The starting design is a 92-residue minibinder that sets two helices against the strands and loops of its target, a Crinkler effector protein N-terminal domain-containing protein from Mucoromycota. All structures and binding effects here are computed predictions, not experimental findings.

Target: MADLLLLFCLADGESLSKRFSVKIAPTATVDELKKVIKDGNTSTFAGIDAKDLTLWRVSIPTINANGQDEVLFDNITTKEELLPDDELSDVFDRKPPKKTVHIMVQIPVESRQDIAAS

Starting binder: SHSNATAREKEIMRIAEELMDMVPQMRKEGFPISDPDKQMDAHWMIFDLSQGEFDVDVKLLEKIAEEMEKNAKTENQRKFAKKLKRLAKLAQ

Backbone model:
């Protein structure tokens, strides 16, 4: 029986209703987490290599009764950029809390400009 | 932890693991329940059961499974909902 992590992620600029889960070994690196995130969400991150995602450790409660759907990255007070070689067991040294978004996912600024061309 | 699981507990864990394996396909097709809080609650309970953590809200899980079955429109959605109902009944 393997100890695994279940992490809830949110792409920057999306509503909390668009959060998604990732199941991953705690011995995996942040680089491996980026690949899992990209592979499970290819349409969201179309045209963006997994390695170019920036991941942030966050703790955003999912608040469904208040109707707050949008999370502004600049308003998140507790956030820490995760480095590619970091091991997830060092980042999450205990079970991640339920009803919480744990990872914020950012795309490169230059890739965001491609969305405006539609 | 869960090293001494009974045969019933092992079957619960096996079904929960099968459900977790179906999650990527369910994300692509959409889960047959639109409430993201109910989706998250079910995900956590299935994950916990798959890891041998049996203290979950089985009544809530059964209600969520019934709602998913009512709303299912694809074969995979129906398979997921039925398997989730079986998990909830077994975990009682």

The binder's second helix supplies most of the interface. Its M40, H43, W44 and F47 cover a patch around target L6 and F8, while its D37, D41 and D48 pair with basic target side chains. The first helix reaches target M1 and the strand carrying F20, S21 and K23. This design is our first baseline.

We begin with D41A, in the second helix, where the aspartate forms a salt bridge with target K99. It seems from the prediction that the variant binds less strongly than the baseline. Alanine makes no lasting contact, so the missing charge pair is the likely cost.

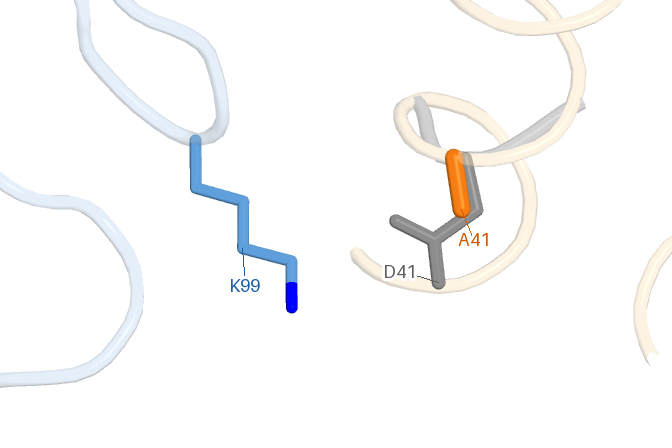
D41A near target K99, with the old side chain gray, the new one orange and target residues blue. Here and below, any dashes link polar atoms that lie close in one sampled model; the text follows the consensus of the predictions, so the two can differ.

D37L replaces the aspartate one turn earlier, which pairs with target R19. Predicted binding is greatly diminished. The variant cannot be placed reliably on the target, so I can only infer that leucine is a poor partner for the arginine's polar tip.

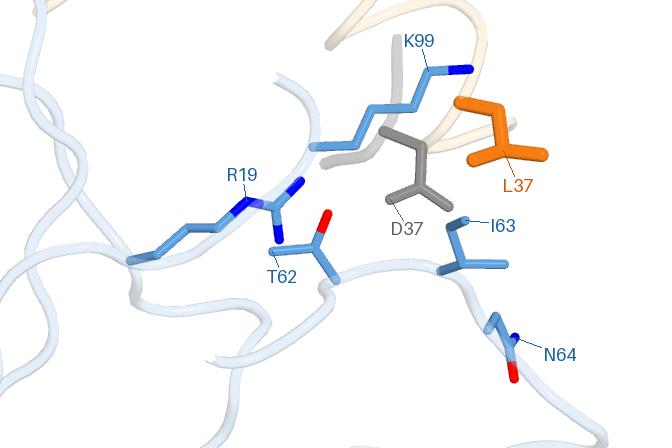
D37L with target R19, T62 and I63.

M13Y enlarges a first-helix residue that rests against target M1. The binder ends up binding about as well as before in the model, and M13 stays. Tyrosine finds no stable partner, which suggests the original contact contributes little.

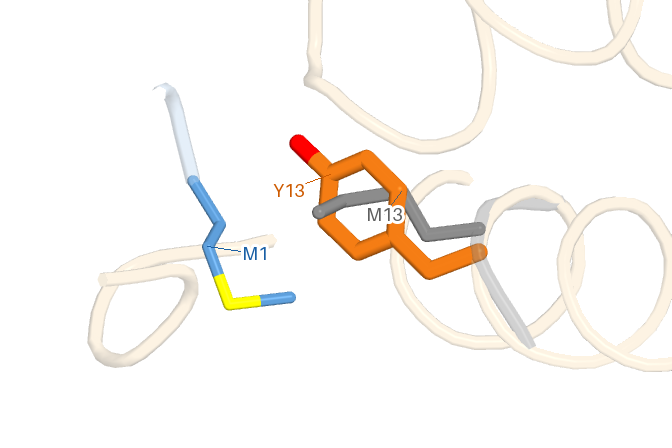
M13Y beside target M1.

D41Q puts a longer, neutral amide in place of the acid facing target K99. With it, the binder likely ranks far below the baseline in predicted binding. No dependable bound arrangement emerges. Lost charge may contribute, but nothing shows why glutamine fares worse than alanine.

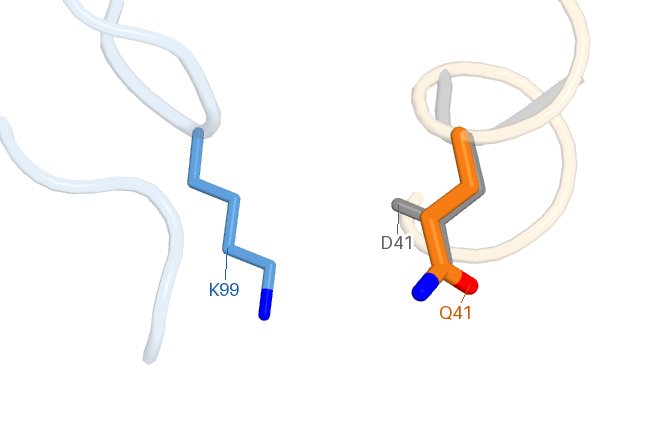
D41Q beside target K99.

Next is W44E, in the second helix, where tryptophan lies against target L6, F8, K95 and K98. According to the prediction, this variant binds better, and it becomes the baseline. Glutamate still touches F8 and K98 and adds a hydrogen bond to the K99 backbone. Binder M40 also reaches target T100, while binder D48 loses its bridge to target K95. An acid that can reach the backbone probably suits this lysine-rich loop better than a bulky ring.

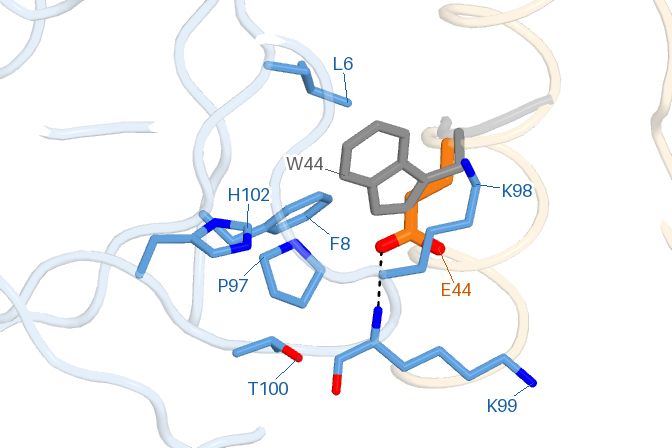
W44E among target L6, F8, K98 and K99.

D37N, made on the W44E baseline, neutralizes the partner of target R19 while keeping its shape. The variant seems to bind far less strongly in the model. There is no trustworthy placement to inspect. Losing the salt bridge may be responsible, at least in this sequence background.

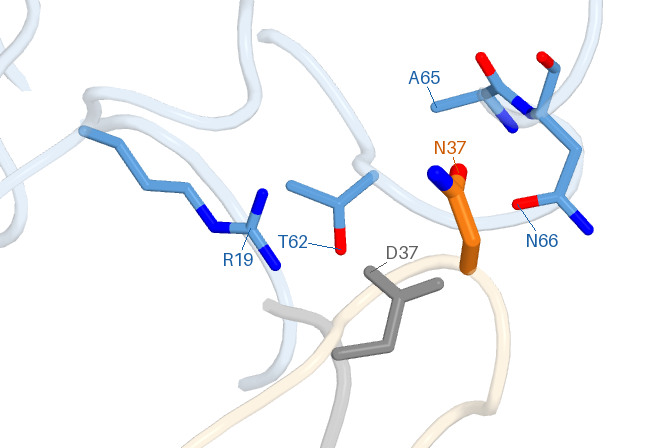
D37N laid onto the earlier design's pose, near target R19 and T62.

E44D shortens the side chain that touches target F8 and K98 and bonds to the K99 backbone. Computed binding drops sharply. Aspartate keeps only the K98 contact, and binder M40 leaves target T100. Since the charge is unchanged, reach appears to matter here.

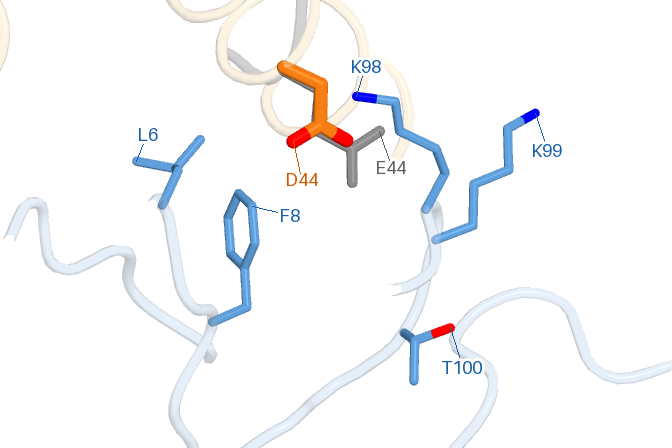
E44D with target F8, K98, K99 and T100.

D41N swaps the acid paired with target K99 for an amide of the same size. The binder ends up far worse in predicted binding, with no reliable position on the target. Alanine, glutamine and asparagine all lose ground, which points to a need for the negative charge.

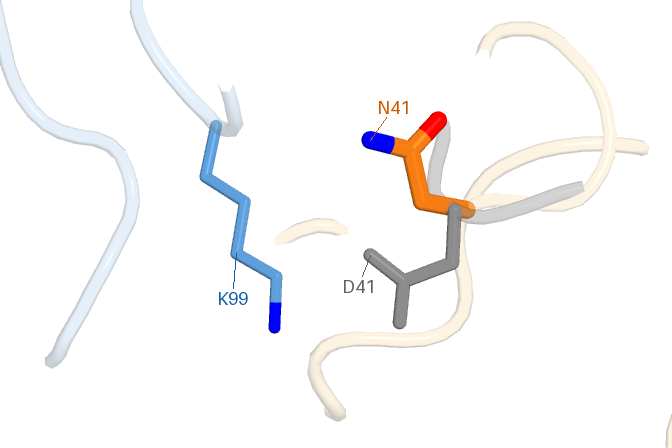
D41N laid onto the earlier design's pose, near target K99.

F47L alters the second-helix ring that spans target L4, L5, L6 and K23. With leucine, the design is expected to rank far below the baseline as a binder. Of those contacts only L6 remains, although binder D48 regains target K95. Leucine is hydrophobic, but probably cannot cover this stretch of strand as a broad ring does.

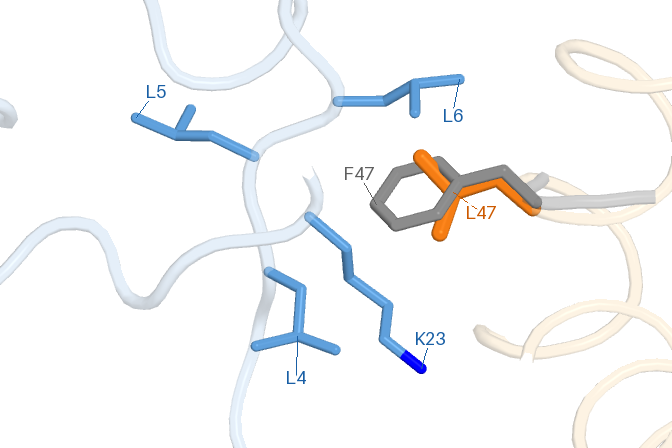
F47L against target L4, L5, L6 and K23.

The next step repeats D37L, now alongside E44, again replacing the acid bridged to target R19. According to the prediction, the variant binds far worse than the baseline. Leucine leans on target I63 instead. Binder P36 loses its packing against target S17, binder M40 leaves target T100, and target K23 trades binder D21 for E17. The new hydrophobic contact apparently cannot replace a polar link to R19.

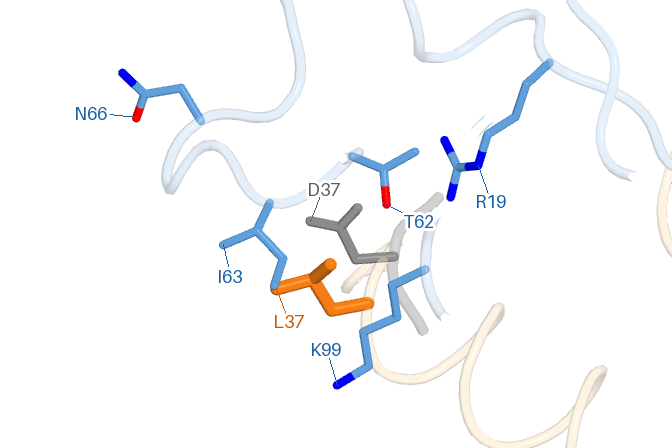
D37L with target R19, T62, I63 and N66.

F47Y adds a hydroxyl to the ring lying across target L4, L5, L6 and K23. It seems the variant binds less strongly than the baseline in the model. Tyrosine hydrogen-bonds to target R94 and the L4 backbone, but gives up L5 and K23, and binder Q51 loses its own bond to L4. Accommodating the hydroxyl may draw the ring out of its seat.

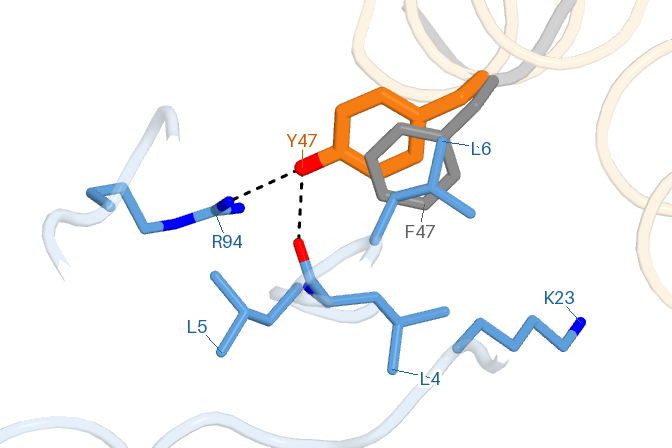
F47Y with target L4, L6, K23 and R94.

R27Q changes a first-helix arginine that, in the current baseline, hydrogen-bonds to the backbone of target S21. Predicted binding is enhanced, and R27Q joins W44E in the baseline. Glutamine bonds to both the backbone and side chain of S21 and lies against target F20. Binder K28 now touches target G40, while binder H43 loses a bond to S21. A compact amide, able to donate and accept hydrogen bonds, plausibly fits this strand better.

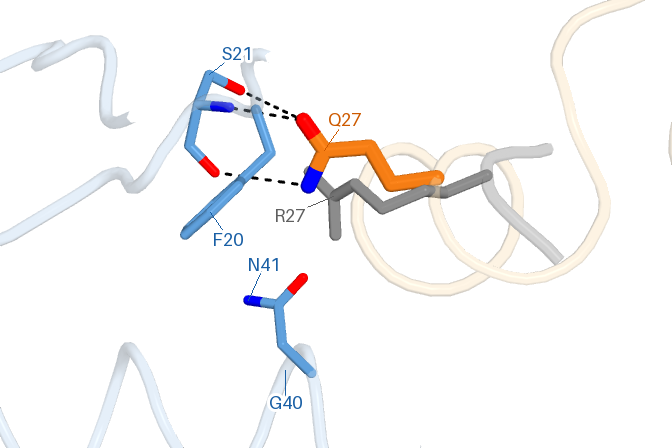
R27Q beside target F20, S21 and G40.

D37N returns on the W44E+R27Q baseline, where the aspartate still pairs with target R19. The binder ends up binding about as well as before by prediction, and D37 stays. Asparagine holds R19 through a hydrogen bond, so a neutral polar partner can apparently suffice. Only R27Q separates this from the earlier attempt, and it may steady the interface enough to tolerate the lost charge.

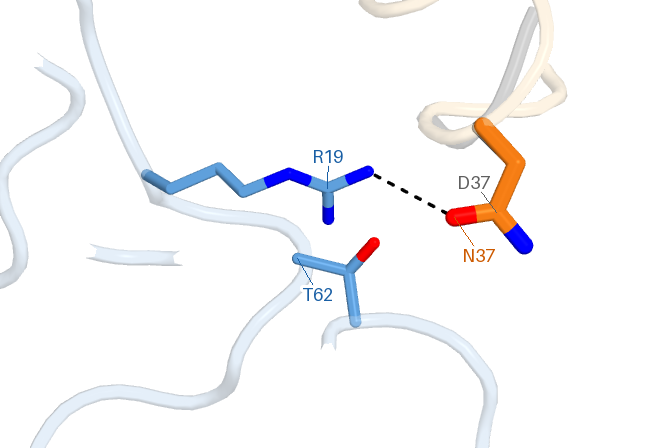
D37N beside target R19 and T62.

A7P falls early in the first helix, where alanine has no persistent target contact. With proline, the design likely ranks alongside the baseline in computed binding, and the substitution is not kept. Proline also stays clear of the target, and helices often tolerate it near their start.

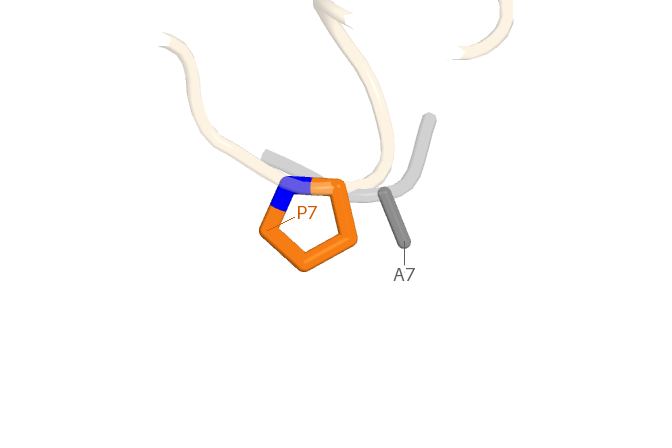
A7P, with no target residue close enough to draw.

H43I replaces a second-helix histidine that touches target F8. According to the prediction, the variant binds better, and it becomes the baseline. Isoleucine contacts both L6 and F8, so a fully nonpolar side chain probably matches this hydrophobic patch more closely.

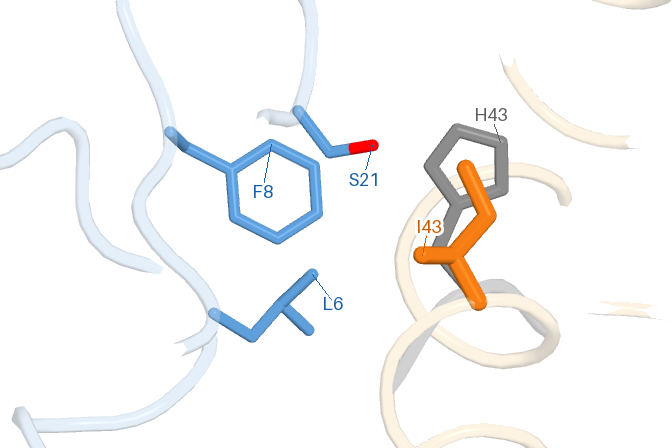
H43I with target L6, F8 and S21.

M20A trims a first-helix methionine resting on target K23. In the model, the variant seems to bind about as strongly as the baseline, and M20 stays. Alanine only grazes K23, suggesting that this packing adds little.

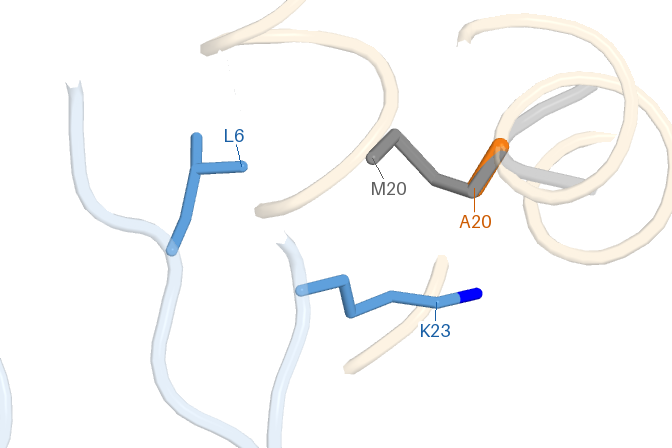
M20A near target L6 and K23.

The best design is therefore R27Q+H43I+W44E, predicted to bind far better than the start, with a confidently modelled interface.

Final binder: SHSNATAREKEIMRIAEELMDMVPQMQKEGFPISDPDKQMDAIEMIFDLSQGEFDVDVKLLEKIAEEMEKNAKTENQRKFAKKLKRLAKLAQ

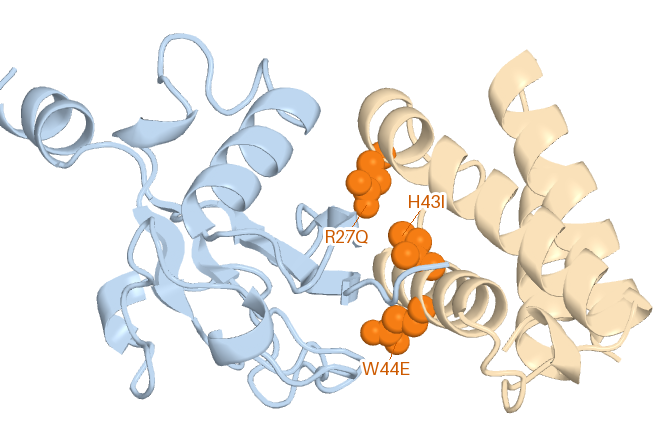
The final complex, with the target pale blue, the binder pale orange and the side chains from R27Q+H43I+W44E as orange spheres.

Against this target, the predictions favor a hydrophobic center ringed by well-placed polar groups. At the center, binder F47 spans target L4 to L6 and K23, and binder I43 covers L6 and F8. Binder M40 also packs broadly there, though it is never varied. On the rim, the favored binder residues are glutamate at 44 to reach the target K99 backbone, aspartate at 41 to pair with that lysine's charge, and glutamine at 27 to bond with target S21. Position 37 calls for a polar partner to target R19, with aspartate the safer choice, since asparagine is tolerated only once Q27 is present.

Binder positions 7, 13 and 20 appear indifferent to the substitutions tried. The predictions argue against neutralizing D41, putting leucine at 37, shortening E44, or giving F47 either a smaller side chain or a hydroxyl.